# An antibody against the loops and helix of an archaeal riboflavin kinase

The surface this antibody covers is built around a loop of the target and the helix that follows it, bordered by a second, positively charged loop and by nearby strands. The target is riboflavin kinase from an unclassified Candidatus Altiarchaeales archaeon, and the binder is an Fv, a pair of heavy-chain and light-chain variable domains. Every structure and binding effect described here, however plausible, is a prediction and not a measurement.

Target sequence: MGVKIKGVVIPGFNRGAGYVRAYRDKFKDKLGFEPFEGTLNIKLEEGDMEKVKQKISVNIGGFERDGREFGGVGCVPVRVEGIDCCAILPEKSRHKDVVEIIHPFNLSEKLGLRNGDMVEINL

Starting antibody: VH: QVQLVQSGAEVKKPGASVKLSCKASGFTLDDYDISWVRQAPGQGLEWMGEIFLDIGVANYAQKFQGRVTITADTSTSTAYMELSSLRSEDTAVYYCARQYSEVDTENITKLIQYFDSWGQGTLVTVSS VL: DIQMTQSPSSLSASVGDKVTITCHASQGTYTLLAWYQQKPGKAPKPLIYATSKLQSGVPSRFSGGGSGADYTLTISSLQPEDFATYYCQQSSNDTWTFGQGTKVEIK

Numbering runs sequentially along each chain, without following an antibody numbering scheme. Antibody residues are labelled heavy-chain or light-chain, and unlabelled residues belong to the target. Each trial is compared with the parent, the best design up to that point.

## The basic loop and the region around R68

Trial 1 combines heavy-chain Y32R in CDR-H1 with heavy-chain S101H in CDR-H3. The tyrosine only grazes R94, while the serine has a backbone hydrogen bond with H95. The predicted effect is strongly negative, and the starting design remains the parent. No reliable pose emerges, so there are no new contacts to interpret. An arginine beside R94 could be repelled, and a histidine could crowd H95, but the trial cannot separate the two.

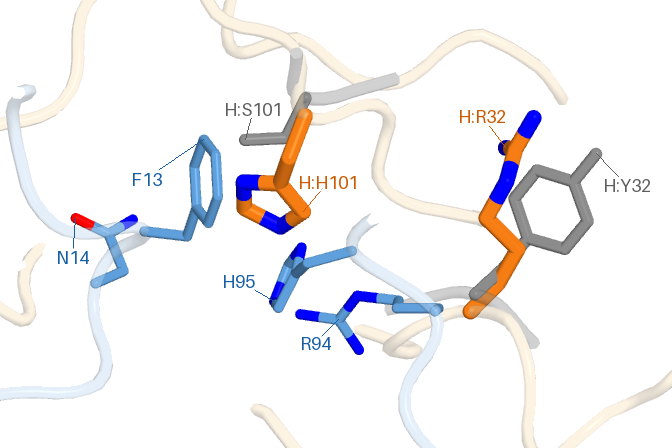
Heavy-chain Y32R and S101H near target F13, N14, R94 and H95, with old side chains in gray, new ones in orange and target residues in blue. Here and below, any dashes link polar atoms that lie close in one sampled model; only those that persist from model to model count as bonds in the text.

Trial 2 makes heavy-chain G56Y in CDR-H2, where the glycine has a backbone hydrogen bond with R68. Here the predicted effect is positive, and the variant becomes the parent. The tyrosine lies against R68 and F70, probably covering surface that glycine leaves bare: an aromatic ring suits both an arginine and another ring. Elsewhere, heavy-chain D33 gains a salt bridge to R15, and heavy-chain D30 and Y32 gain backbone hydrogen bonds with R94, although the former loses its salt bridge to K92.

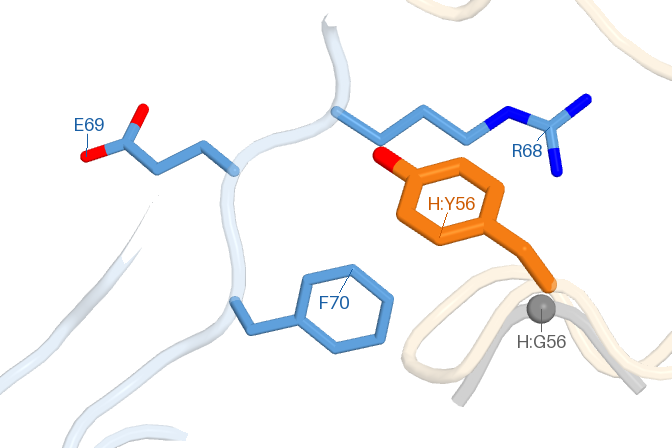
Heavy-chain G56Y beside target R68, E69 and F70, with the old binder laid onto the new pose.

Trial 3 moves next door with heavy-chain I55Q, replacing an isoleucine that rests on G18 and Y19 in the helix. The predicted effect is negative, so the isoleucine stays. Glutamine touches Y19, G71 and P90 and hydrogen-bonds to Y23 and the G72 backbone. However, heavy-chain Y56 leaves R68 and F70, and heavy-chain E102 loses a hydrogen bond to H95. The longer side chain seems to win its contacts at the expense of others.

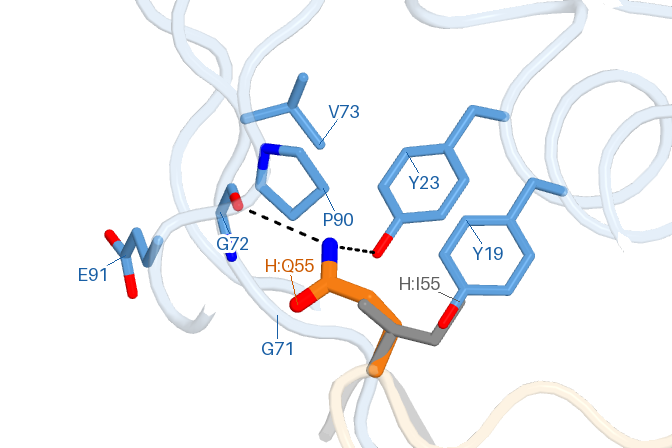
Heavy-chain I55Q among target Y19, Y23, G71, G72 and P90, with the old binder laid onto the new pose.

## The loop from I10 to N14 and its neighbours

Trial 4 pairs heavy-chain S101Y with light-chain Y30W in CDR-L1. In this parent the serine lightly brushes F13 and H95, and the tyrosine sits on P11 and hydrogen-bonds to N14. Together they have a strongly negative predicted effect, and both are dropped. The new tyrosine presses on F13 and H95 and the tryptophan on P11 and N115, but the pose shifts. Among other losses, heavy-chain V103 leaves I10 and heavy-chain E102 lets go of H95. The added bulk may displace the antibody, though neither ring can be singled out.

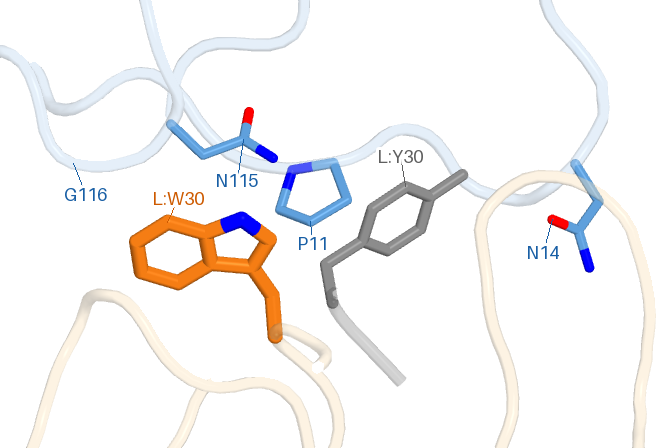
Light-chain Y30W with target P11, N14, N115 and G116.

Trial 5 tests heavy-chain V57I in CDR-H2, where valine just reaches G18 and R21. The predicted effect is neutral, and the parent is unchanged. Isoleucine settles against G18 and A22, and heavy-chain D30 regains its salt bridge to K92. The contacts do not explain why these gains bring no benefit.

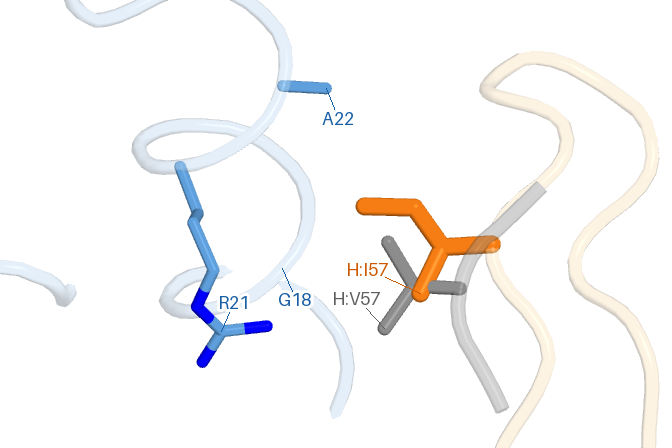
Heavy-chain V57I beside target G18, R21 and A22.

Trial 6 introduces heavy-chain T109D in CDR-H3, at a threonine lying against N115. Again the predicted effect is neutral, and threonine is retained. Aspartate keeps the same contact, while heavy-chain I108 picks up K43 and heavy-chain D33 loses its salt bridge to R15. The new charge forms no salt bridge of its own, which may be why it adds nothing.

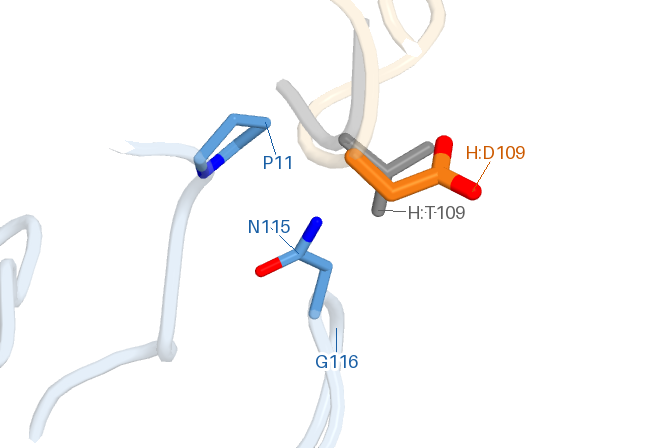
Heavy-chain T109D near target P11, N115 and G116.

Trial 7 joins heavy-chain V103I in CDR-H3 to light-chain Y30N. The valine contacts I10 and F13, and the tyrosine still touches P11 and hydrogen-bonds to N14. The pair has a positive predicted effect and is carried forward in the new parent. Isoleucine covers the same hydrophobic partners, while asparagine keeps P11 and hydrogen-bonds to N115 instead. Heavy-chain D30 also recovers its salt bridge to K92. Fuller packing or a better-placed polar group could be responsible, but neither substitution is tested alone.

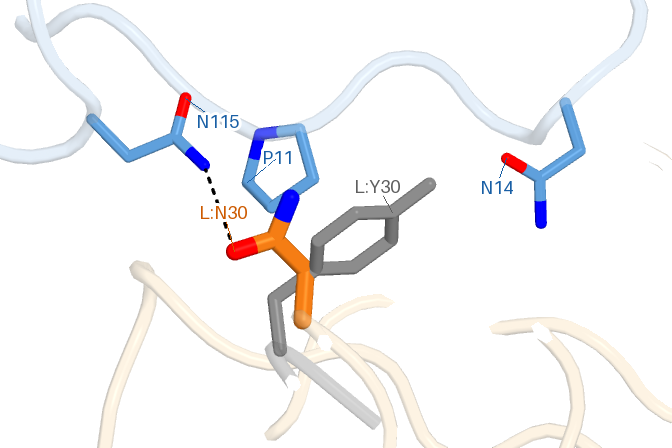
Light-chain Y30N with target P11, N14 and N115.

## H95, the arginines and the helix

Trial 8 makes heavy-chain E102G in CDR-H3, replacing the glutamate that hydrogen-bonds to H95. The predicted effect is strongly negative, and the parent stands. Glycine offers only a faint touch on F13. The missing hydrogen bond is a likely cause, and glycine may also loosen the loop that presents the neighbouring hydrophobic residues.

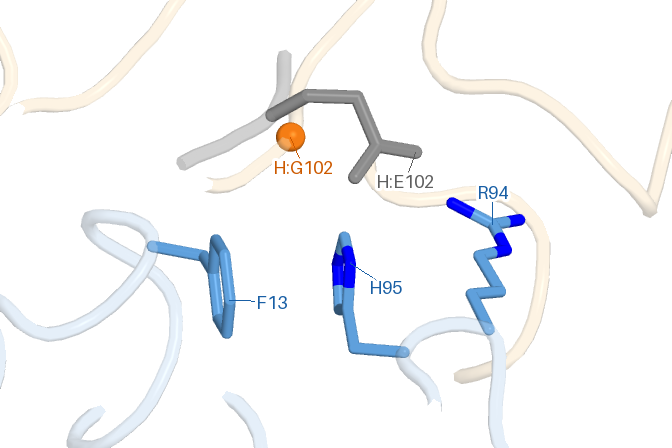
Heavy-chain E102G near target F13, R94 and H95.

Trial 9 changes two aspartates, through heavy-chain D31F in CDR-H1 and heavy-chain D54L in CDR-H2. The first has a backbone hydrogen bond with R94, and the second forms salt bridges to R15 and R94. For this pair the predicted effect is strongly negative, and neither is kept. Phenylalanine preserves the backbone bond, but leucine merely contacts K92, and heavy-chain D30 loses its bond with R94. The lost salt bridges are the natural suspect, although the phenylalanine may contribute.

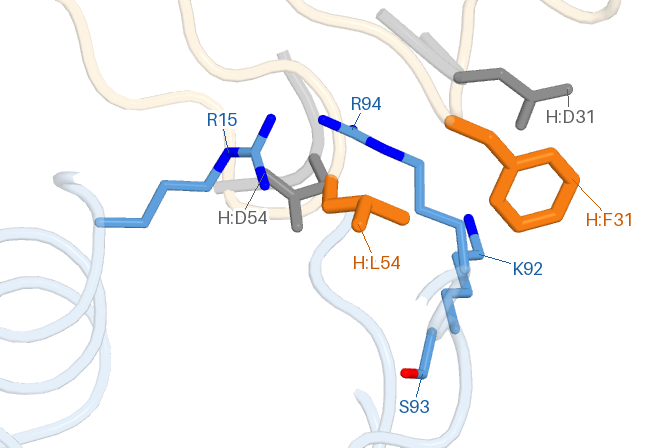
Heavy-chain D31F and D54L near target R15, K92, S93 and R94.

Trial 10 revisits the helix with heavy-chain I55M, where isoleucine now rests on Y19. Its predicted effect is negative, leaving the parent in place. Methionine reaches Y19 and P90, with backbone hydrogen bonds involving Y23 and G71. As with glutamine, heavy-chain Y56 loses R68 and heavy-chain E102 loses H95. Since a polar and a nonpolar replacement behave alike, the compact, branched shape of isoleucine probably matters.

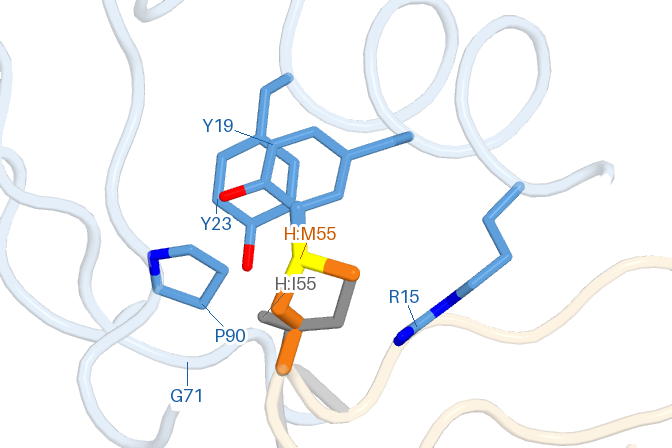
Heavy-chain I55M among target R15, Y19, Y23, G71 and P90, with the old binder laid onto the new pose.

Trial 11 makes heavy-chain D54Y alone, at the aspartate that bridges R15 and R94. The predicted effect is negative, and aspartate remains. Tyrosine spreads across Y19, P90, K92 and R94 and hydrogen-bonds to the K92 backbone. Even this broad contact apparently cannot replace a negative charge between two arginines, a reading that also fits the leucine in trial 9.

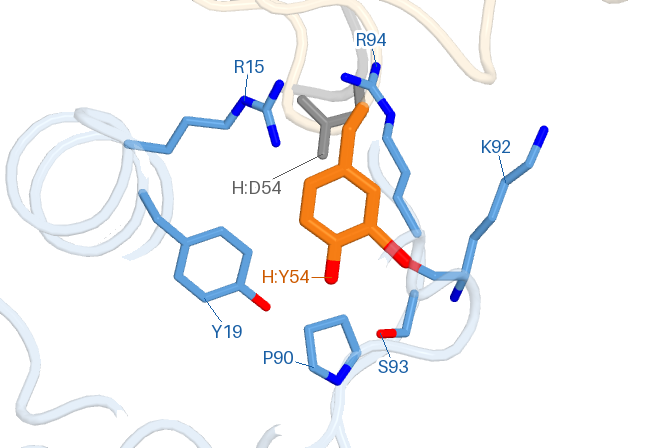
Heavy-chain D54Y among target R15, Y19, P90, K92 and R94.

## Around F13, N14 and R94

Trial 12 combines heavy-chain F52L in CDR-H2 with heavy-chain L111S in CDR-H3. The phenylalanine lies against R15, and the leucine against P11 and F13. A negative predicted effect follows, and both are discarded. The new leucine scarcely reaches R15, and serine only skims P11 and G12. Heavy-chain N59 gains a hydrogen bond to R21, but heavy-chain E102 loses its bond to H95. Thinner packing is the likely cost, with each substitution's share unknown.

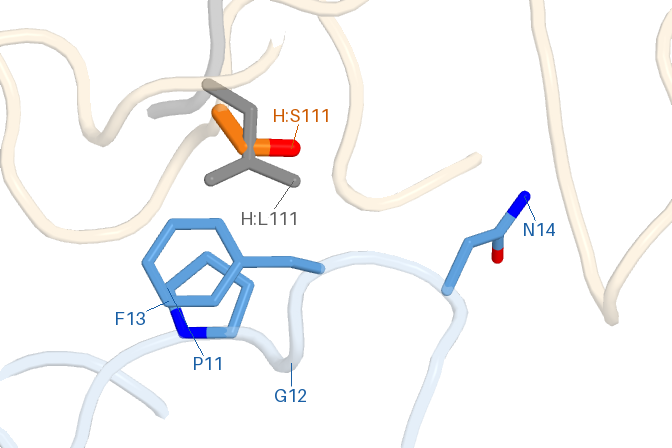
Heavy-chain L111S beside target P11, G12, F13 and N14.

Trial 13 tries heavy-chain S101E, at the serine that makes only glancing contact with F13 and H95. The predicted effect is positive, and this design becomes the parent. Glutamate lies along F13 and hydrogen-bonds to the N14 backbone, while heavy-chain E50 and F52 also engage N14. These gains appear to outweigh lost bonds between heavy-chain D30 and R94 and between heavy-chain D33 and R15. A slender side chain with a hydrogen-bond acceptor at its tip may fit better than the rings of trials 1 and 4, although those came with other substitutions.

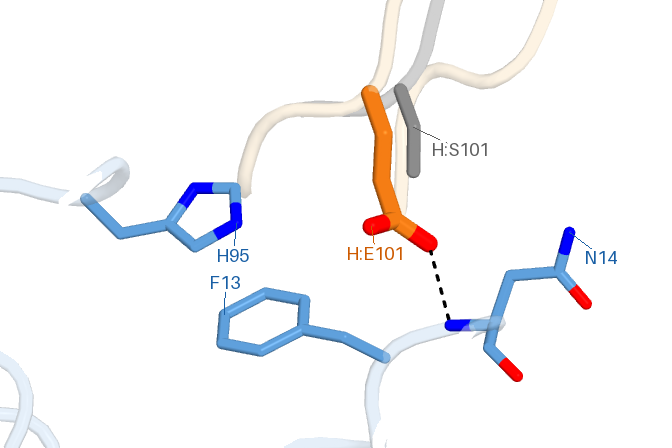
Heavy-chain S101E with target F13, N14 and H95.

Trial 14 reverses a charge with heavy-chain D31K, where aspartate has its backbone hydrogen bond with R94. The predicted effect is neutral, so the parent is retained. Lysine keeps that bond, as phenylalanine does, suggesting that the side chain matters little here.

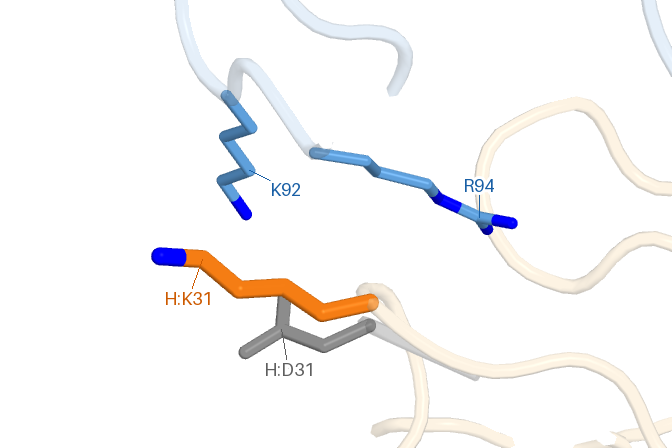
Heavy-chain D31K near target K92 and R94.

## The interface as a whole

The best design comes from trial 13 and carries heavy-chain G56Y, S101E and V103I with light-chain Y30N. Its modelled interface is confident, and the predicted effect relative to the start is strongly positive.

Final antibody: VH: QVQLVQSGAEVKKPGASVKLSCKASGFTLDDYDISWVRQAPGQGLEWMGEIFLDIYVANYAQKFQGRVTITADTSTSTAYMELSSLRSEDTAVYYCARQYEEIDTENITKLIQYFDSWGQGTLVTVSS VL: DIQMTQSPSSLSASVGDKVTITCHASQGTNTLLAWYQQKPGKAPKPLIYATSKLQSGVPSRFSGGGSGADYTLTISSLQPEDFATYYCQQSSNDTWTFGQGTKVEIK

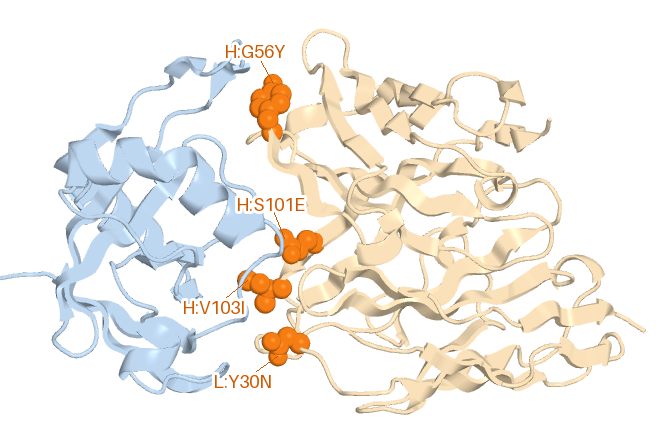
The final complex, with the target in pale blue, the antibody in pale orange and side chains that differ from the start as orange spheres.

The predictions favor acidic side chains at specific sites: heavy-chain D54 between R15 and R94, heavy-chain E102 at H95, and heavy-chain E101 at the N14 backbone. They also favor an aromatic ring at heavy-chain 56 against R68 and F70, and a branched isoleucine at heavy-chain 55 against the helix. In the best design, heavy-chain I103 and L111 cover the hydrophobic patch of I10, P11 and F13, heavy-chain F52 covers N14 and R15, and light-chain N30 touches P11, though none of these is tested alone.

Heavy-chain 31, 57 and 109 tolerate the single substitutions tried, without predicted gain. The models argue against removing the acids at heavy-chain 54 or 102 and against long, unbranched side chains at heavy-chain 55. Less certainly, they discourage rings at heavy-chain 101 and smaller residues at heavy-chain 52 and 111. On this target, new contacts seem worthwhile chiefly when the hold on R15, R68, R94 and H95 survives.